The target was a bacterial GreA/GreB family elongation factor.

Target sequence: MNAGPVVSTLDYARLQPLLEGPHLDAPVWRLRTLLERARRVAPRQVPPDVVTMNSRVVVRHPGDNEPETYDLCYPDADSRGLSVLSPLGAALLGAREGESVECAGGRVSRRVTVERIAYQPERERHFDR

Starting minibinder, 91 residues: MKVKITLNINGKEVEVDSPEELERRLEKKEPLYLQIFVELKDFTVEVLIQVERDKDGNLIVYAGIGDEPPKEVRIIKADEEEAEVTVKYEV

A model of the two together, with the target as the first chain:
Amino acid sequence: MNAGPVVSTLDYARLQPLLEGPHLDAPVWRLRTLLERARRVAPRQVPPDVVTMNSRVVVRHPGDNEPETYDLCYPDADSRGLSVLSPLGAALLGAREGESVECAGGRVSRRVTVERIAYQPERERHFDR
Amino acid sequence: MKVKITLNINGKEVEVDSPEELERRLEKKEPLYLQIFVELKDFTVEVLIQVERDKDGNLIVYAGIGDEPPKEVRIIKADEEEAEVTVKYEV
């Protein structure tokens, strides 16, 4: 039923330099496939239930009693957030609230759920962040 | 050139697009990046495949499973009309 991930045109453009890294690098490869299948939407038209860059996302991992909260971040700072190049970060970008996504972990993937988006820049009209 | 790519994961075979569809997609863009989830009895694995041509027209297939670094698995010479590639992993 879902049409695939949704990514803002701003995030799409800002993510392009990350694809200039090694072609045989799984994180870059994974991000590239995400961006190729993503529907691109202007920042002001991004639905409020879509995980975007710099969103704060509450995620349910399989078997855990409590969900975990992540800030989805670009990897180029000493950010303490979740890098978009990580398996989980790449899985979350463009996903919707309530959606379950596959996240790579070693050779075996696991299914995690986007429980809630606590902060989305676009929903709060923070377009310069 | 018609190329059939098959994944074999713990003995389960999965064809990656039909050879006709793969040829059509390669005509539209290169490199072609494919993300395949293979569902097994108790778990799912992710395989990433990249297909591109070198400057001599040979077709190069790269593959990787999960978080493992992808690597070249096959080169298909430009003068071949058909080829089959099987990428095998034991998990």

Nothing here was measured; every structure and every effect on binding is a prediction.

## Step 1: Ile49Met

In silico, Ile49Met left affinity for the target about the same. Both side chains, on binder strand 4, only grazed target Trp29, so the swap apparently offered little new packing. Binder Pro70 lost its contact with target Leu24. The starting design remained the current lead.

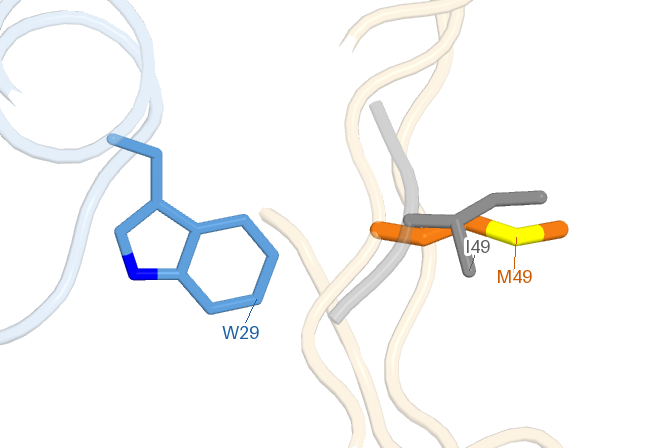
Ile49Met beside target Trp29, with the old side chain gray, the new one orange and target residues blue. Only one of the repeated predictions is pictured each time, with dashes for its possible hydrogen bonds; the text goes by what most predictions agree on, which may be fewer bonds.

## Step 2: Lys29Phe, Tyr33Lys, Leu48Gln

The Lys29Phe, Tyr33Lys and Leu48Gln variant was predicted to bind less tightly than the current lead and was dropped. Binder Lys29 had formed a salt bridge from a loop to target Glu36, while Tyr33 on strand 3 and Leu48 on strand 4 had packed against target Trp29. The variant could not be placed reliably. Losing a charge pair and making that packing surface more polar are both plausible causes.

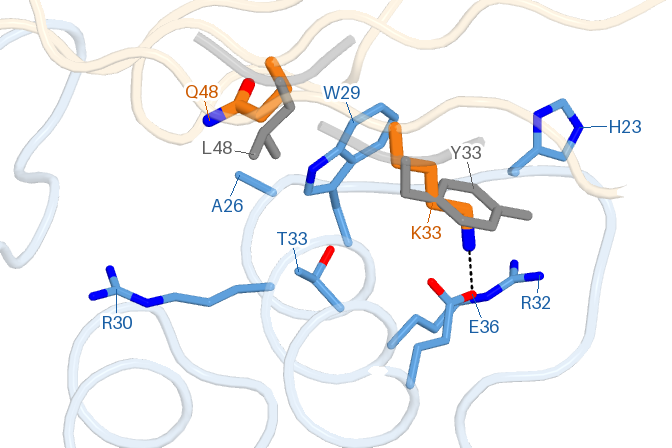
Tyr33Lys and Leu48Gln near target Trp29, Arg32, Thr33 and Glu36.

## Step 3: Leu48Met, Gln50Ile, Ala63Tyr

Leu48Met, Gln50Ile and Ala63Tyr seemed to leave computed affinity where it was, and were not kept. Binder Met48 retained target Trp29 and added Thr33, while binder Ile50 exchanged target Trp29 for Leu24. Binder Tyr63, on strand 5, found no lasting partner. Contacts also came and went elsewhere, so the gains and losses may have cancelled.

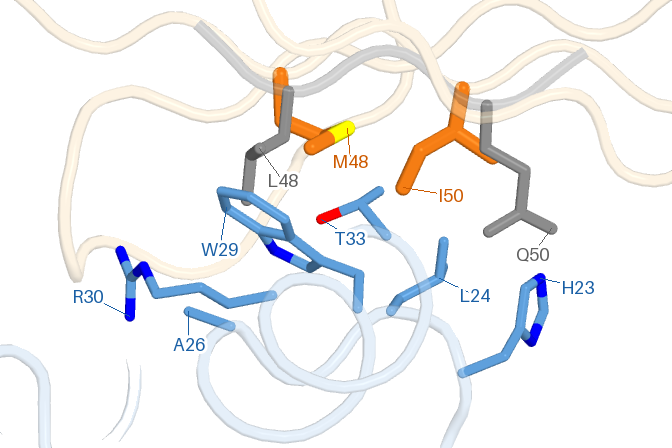
Leu48Met and Gln50Ile near target Leu24, Trp29 and Thr33.

## Step 4: Phe37Tyr, Glu46Phe, Tyr62His

Phe37Tyr, Glu46Phe and Tyr62His rendered the binder weaker in the prediction, so the current lead stood. Binder Phe37 had rested on target Glu102, binder Tyr62 had touched target Leu24, and binder Glu46 had formed a salt bridge with target Arg30. No dependable complex emerged. Phenylalanine cannot replace that salt bridge, though its share of the loss was not isolated.

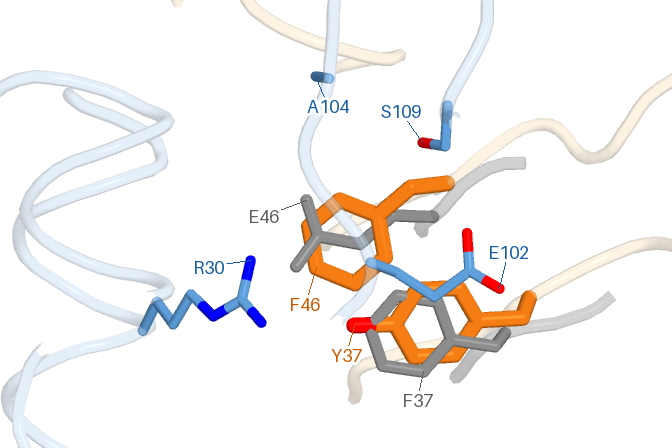
Glu46Phe and Phe37Tyr near target Arg30, Glu102, Ala104 and Ser109.

## Step 5: Thr44Asn, Ile49Asn, Asp67Asn

Here Thr44Asn, Ile49Asn and Asp67Asn were examined. Predicted binding was greatly diminished, and the set was discarded. Binder Thr44 had paired backbones with target Ser109. In a binder loop, Asp67 had hydrogen bonded to target Gly106 and formed a salt bridge with target Arg30. The new contacts were uncertain, but neutralizing Asp67 or making the hydrophobic Ile49 polar could each have hurt.

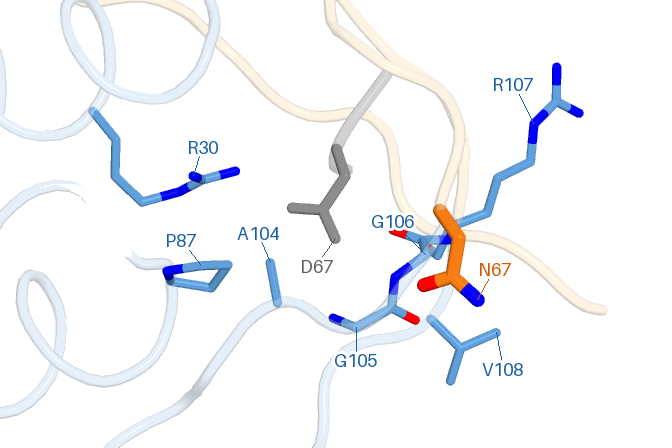
Asp67Asn, overlaid on the earlier design's pose, near target Arg30 and Gly106.

## Step 6: Gln50Arg

In silico, Gln50Arg raised affinity by a large margin, and this variant became the current lead. On binder strand 4, glutamine had simply packed against target Trp29. Arginine kept that packing and hydrogen bonded to target His23, including its backbone. Binder Leu48 also gained contact with target Ala26.

Because the edit came alone, it gets the credit. Arginine probably suited the site because its long stem can lie against an aromatic ring while its tip donates hydrogen bonds farther out.

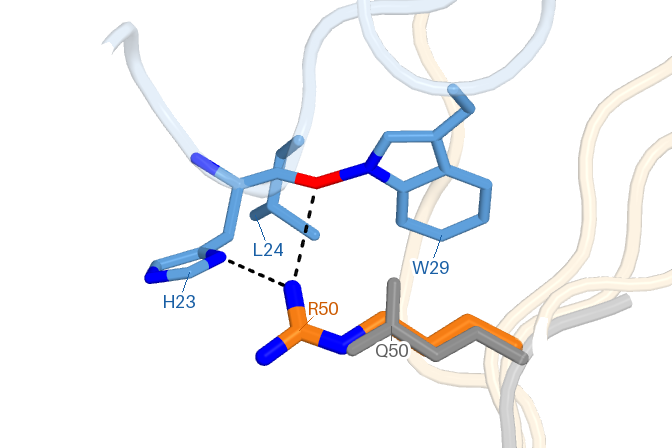
Gln50Arg near target His23, Leu24 and Trp29.

## Step 7: Tyr62Phe, Asp67Tyr, Pro70Ser

The Tyr62Phe, Asp67Tyr and Pro70Ser variant was predicted to bind far less tightly than the current lead and was set aside. Binder Tyr62 and the loop residue Pro70 had both packed on target Leu24 and Trp29. With no trustworthy pose, the explanation is an inference: serine offers less nonpolar surface than proline, and tyrosine cannot supply the charge that binder Asp67 had presented to target Arg30.

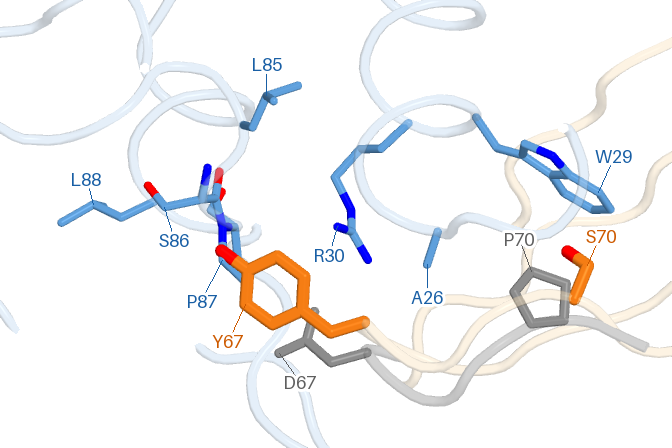
Asp67Tyr and Pro70Ser, overlaid on the earlier design's pose, near target Ala26, Trp29, Arg30 and Pro87.

## Step 8: Lys28Glu, Tyr33Asp, Leu34Ile

Lys28Glu, Tyr33Asp and Leu34Ile appeared to leave modelled affinity much lower, and the current lead was unchanged. Binder Asp33 still touched target Trp29 and replaced tyrosine's packing and hydrogen bond to target Arg32 with a salt bridge. Binder Glu28 and Ile34 made no stable contact. Elsewhere, binder Arg50 came near the like-charged target Arg32, and binder Thr44 lost a hydrogen bond to target Ser109. These shifts did not clearly explain so large a drop.

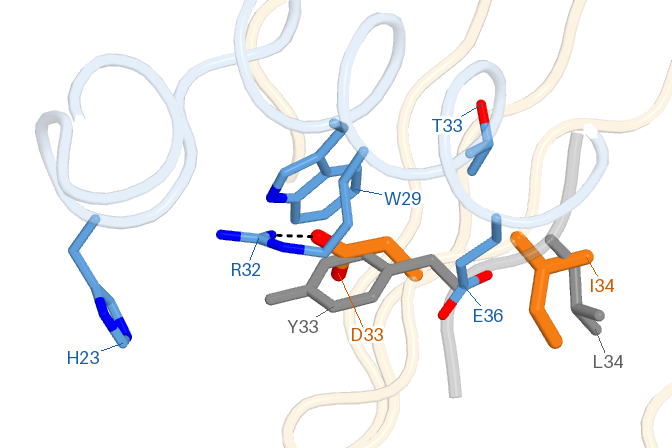
Tyr33Asp and Leu34Ile near target Trp29, Arg32 and Thr33.

## Step 9: Tyr62Ala, Glu68Trp, Tyr89Arg

Tyr62Ala, Glu68Trp and Tyr89Arg were computed to make the binder much weaker, and none was retained. Binder Glu68 had formed a salt bridge with target Arg107, which binder Tyr89 on strand 7 had brushed. The variant had no convincing placement. Removing an acid and adding a positive charge near that arginine was probably unfavorable, and alanine may also have lost packing on target Leu24 and Trp29.

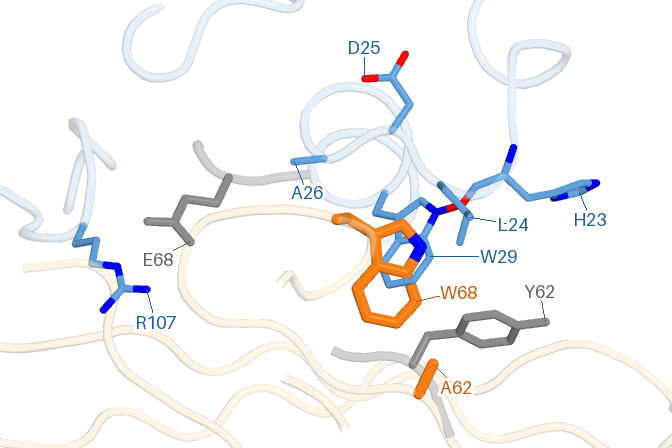
Glu68Trp and Tyr62Ala, overlaid on the earlier design's pose, near target Leu24, Trp29 and Arg107.

## Step 10: Arg50Tyr, Glu68Asp, Pro70Glu

This step examined Arg50Tyr, Glu68Asp and Pro70Glu. Predicted binding fell sharply, and the current lead stayed. No reliable pose showed the new contacts. The edits removed the arginine that had bonded to target His23, shortened the acid facing target Arg107, and put a negative charge where proline had packed on target Leu24, Asp25, Ala26 and Trp29. Any of these could have contributed.

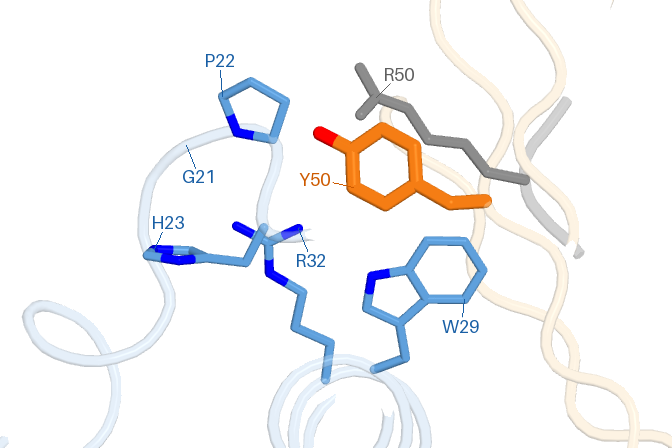
Arg50Tyr near target His23, Trp29 and Arg32.

## Step 11: Arg50Pro

In silico, Arg50Pro lowered affinity greatly and was rejected. The complex could not be modelled with confidence. Proline lacks the reach and the donors that arginine had used at target His23. It also has no backbone NH and fits poorly within a strand, so it may have disturbed the binder's sheet.

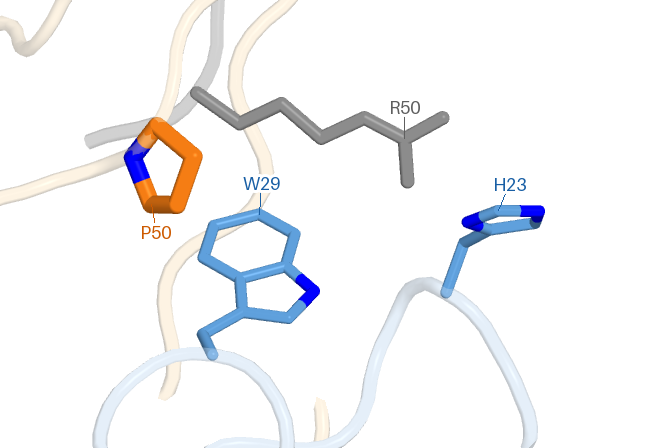
Arg50Pro, overlaid on the earlier design's pose, near target His23 and Trp29.

## Step 12: Leu32Ile, Tyr33Asp, Gly64Ala

The Leu32Ile, Tyr33Asp and Gly64Ala variant was predicted to bind more tightly and became the current lead. Binder Asp33 formed a salt bridge with target Arg32 while keeping the packing on both that residue and Trp29. On binder strand 5, Ala64 lightly touched target Ala26 and Trp29, where glycine had made no steady contact. Binder position 32 stayed out of the interface.

Tyr33Asp had also been in the losing set of step 8, so its salt bridge alone could not explain the gain. Both variants also brought binder Arg50 near target Arg32 and lost the same hydrogen bond to target Ser109. The accompanying edits probably made the difference.

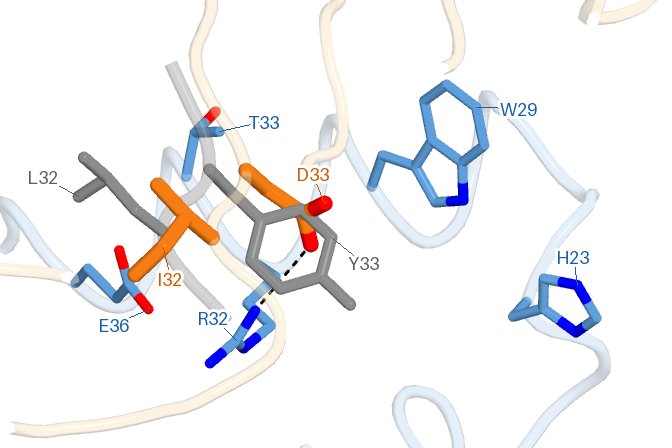
Tyr33Asp and Leu32Ile near target Trp29, Arg32 and Glu36.

## Step 13: Glu30Leu, Asp33Gly, Leu48Ile

Glu30Leu, Asp33Gly and Leu48Ile seemed to leave predicted affinity far lower and were not carried forward. Binder Gly33 gave up the salt bridge to target Arg32 and the packing on Trp29. Binder Ile48 kept target Arg30 but exchanged Ala26 for Trp29, while binder position 30 had no steady partner before or after. Glycine was a likely contributor, since it removes a side chain and tends to loosen a strand.

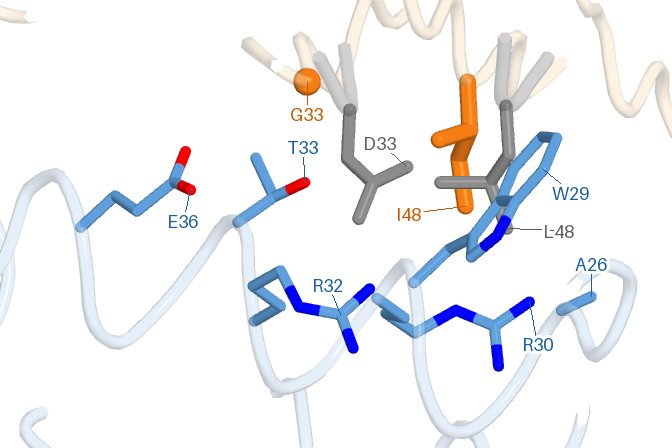
Leu48Ile and Asp33Gly near target Ala26, Trp29, Arg30 and Arg32.

## Step 14: Asp33Trp, Glu52Met, Ile65Val

Asp33Trp, Glu52Met and Ile65Val rendered modelled binding much weaker, and the current lead held. Binder Trp33 spread across target Trp29, Arg32, Thr33 and Glu36 but could form no salt bridge. The other two edits lost light contacts with target His23 and Arg107, respectively. Binder Leu48 and Gly66 also let go of target Arg30. Broader packing at one position apparently did not make up for the losses.

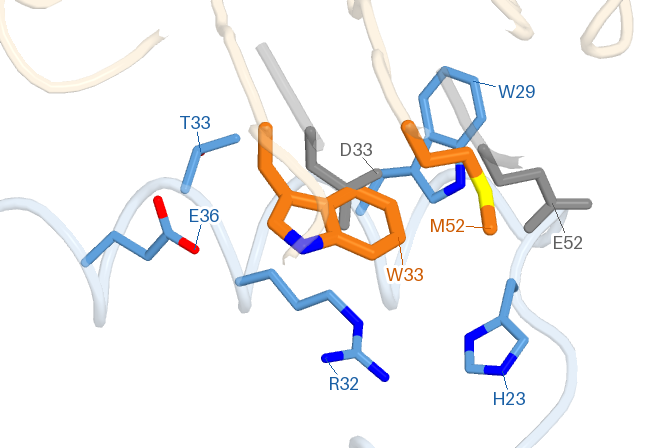
Asp33Trp and Glu52Met near target His23, Trp29, Arg32 and Glu36.

## Step 15: Phe43Lys, Gly66Arg, Val91Ile

Here the edits were Phe43Lys, Gly66Arg and Val91Ile. Computed binding was greatly reduced, and they were dropped. Binder Phe43 had packed on target Val108, which the binder's terminal Val91 had grazed, and the backbone of binder Gly66 had bonded to target Arg30. No credible pose was found. Two new positive charges in binder loops may have been unwelcome near target Arg30 and Arg107.

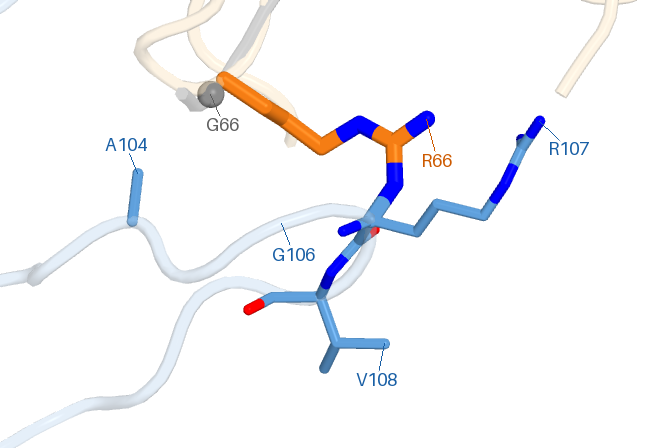
Gly66Arg near target Ala104, Gly106, Arg107 and Val108.

## Step 16: Val45Asn

In silico, Val45Asn cut affinity sharply and was discarded. Valine, on binder strand 4, had only skimmed target Arg107, Val108 and Ser109, and the variant's placement was uncertain, so contacts explained little. Valine favors strands much more than asparagine does, and the edit may have unsettled the segment that paired with target Ser109.

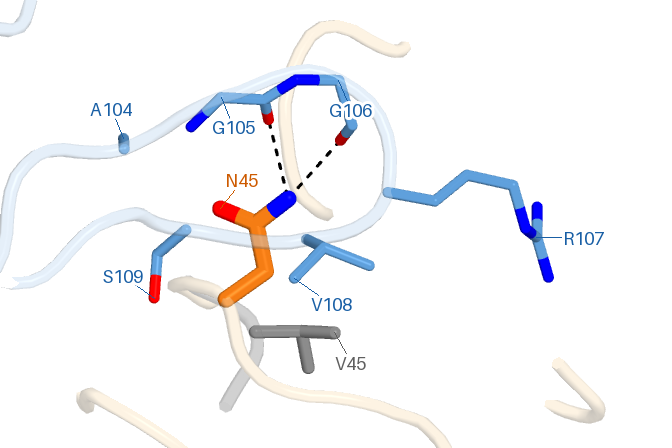
Val45Asn near target Arg107, Val108 and Ser109.

## Step 17: Glu30Gly, Leu34Ile, Tyr62Ser

The Glu30Gly, Leu34Ile and Tyr62Ser variant was predicted to bind more tightly and took over as the current lead. Binder Ser62 kept target Trp29 but shed tyrosine's contacts with target His23 and Leu24. Binder Gly30 made no steady contact, and Ile34 still just brushed target Thr33. Binder Thr44 regained a hydrogen bond to target Ser109 and binder Val91 packed on target Arg107, although binder Arg50 lost its bond to the backbone of target His23.

The edited residues' own contacts did not explain the gain; the binder may have settled slightly differently. With Leu34Ile and Tyr33Asp both now accepted, Lys28Glu became a suspect for step 8, though it was never tested alone.

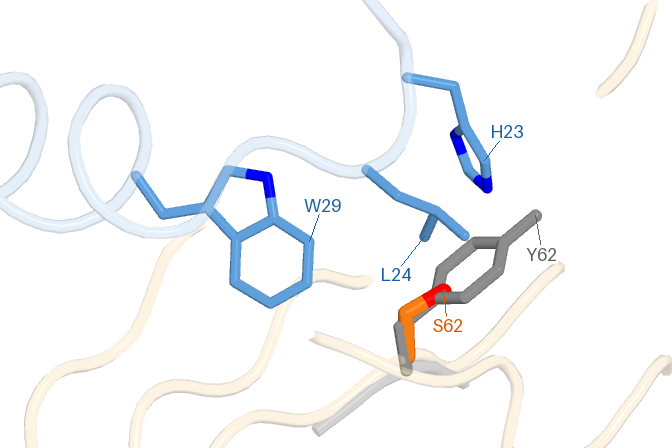
Tyr62Ser near target His23, Leu24 and Trp29.

## Step 18: Glu46Ala, Leu48Ala, Ile49Val

Glu46Ala, Leu48Ala and Ile49Val appeared to leave expected affinity much lower and were not adopted. Binder Glu46 had paired with target Arg30 and touched Ala104, while binder Leu48 had packed on target Ala26 and Arg30. No dependable structure resulted, but two alanines would probably strip both charge pairing and packing from that arginine. Binder Ile49 had been marginal to the interface.

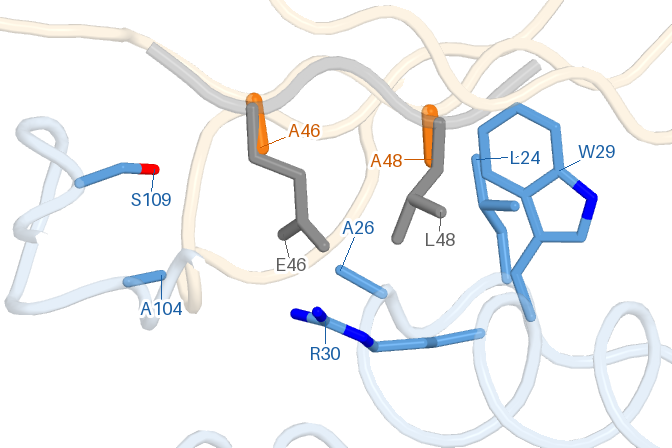
Leu48Ala and Glu46Ala near target Ala26, Trp29, Arg30 and Ala104.

## Step 19: Val45Glu, Ala63Tyr, Glu68Pro

Val45Glu, Ala63Tyr and Glu68Pro were predicted to make the binder far weaker than the current lead, which was kept. The new contacts could not be established. Proline would remove the salt bridge to target Arg107, and binder position 45 again received a polar side chain. Ala63Tyr had been part of the neutral set in step 3, making it a less obvious cause.

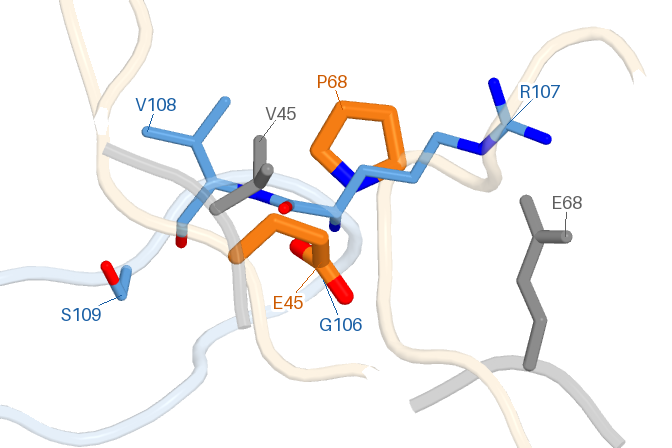
Val45Glu and Glu68Pro, overlaid on the earlier design's pose, near target Arg107, Val108 and Ser109.

## The resulting design

The best design overall came from step 17 and carried Glu30Gly, Leu32Ile, Tyr33Asp, Leu34Ile, Gln50Arg, Tyr62Ser and Gly64Ala. Its predicted binding was far better than that of the starting design, and its interface was modelled with confidence.

Final sequence: MKVKITLNINGKEVEVDSPEELERRLEKKGPIDIQIFVELKDFTVEVLIRVERDKDGNLIVSAAIGDEPPKEVRIIKADEEEAEVTVKYEV

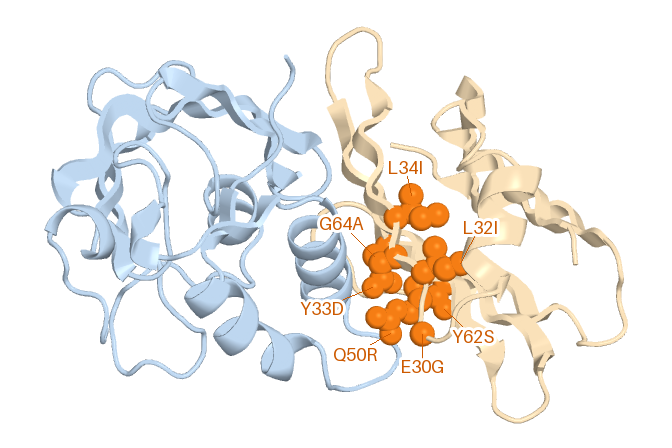
The final complex, with the target pale blue, the binder pale orange and side chains that differ from the start as orange spheres.

The predictions favor a binder that surrounds target Trp29, here with Asp33, Arg50, Ser62 and Pro70. The clearest preference is for arginine at binder position 50, the only edit that improved predicted binding on its own. Bulk is not required everywhere, as serine served at position 62.

They also favor acids facing the target's arginines: binder Asp33 for target Arg32, binder Glu46 for target Arg30, and binder Glu68 for target Arg107. Hydrophobic support comes from binder Leu48 on target Ala26 and Arg30, binder Phe37 on target Glu102 and Ser109, and binder Phe43 on target Val108. Binder Thr44 and Asp67 pair backbones with target Ser109 and Gly106, respectively. These preferences rest on modelled contacts and combined edits, so each is less certain.

The predictions argue most directly against proline at binder position 50 and asparagine in place of Val45. More tentatively, they disfavor removing the interface acids, replacing Leu48 or Pro70 with small or polar residues, and adding positive charge near target Arg30 and Arg107.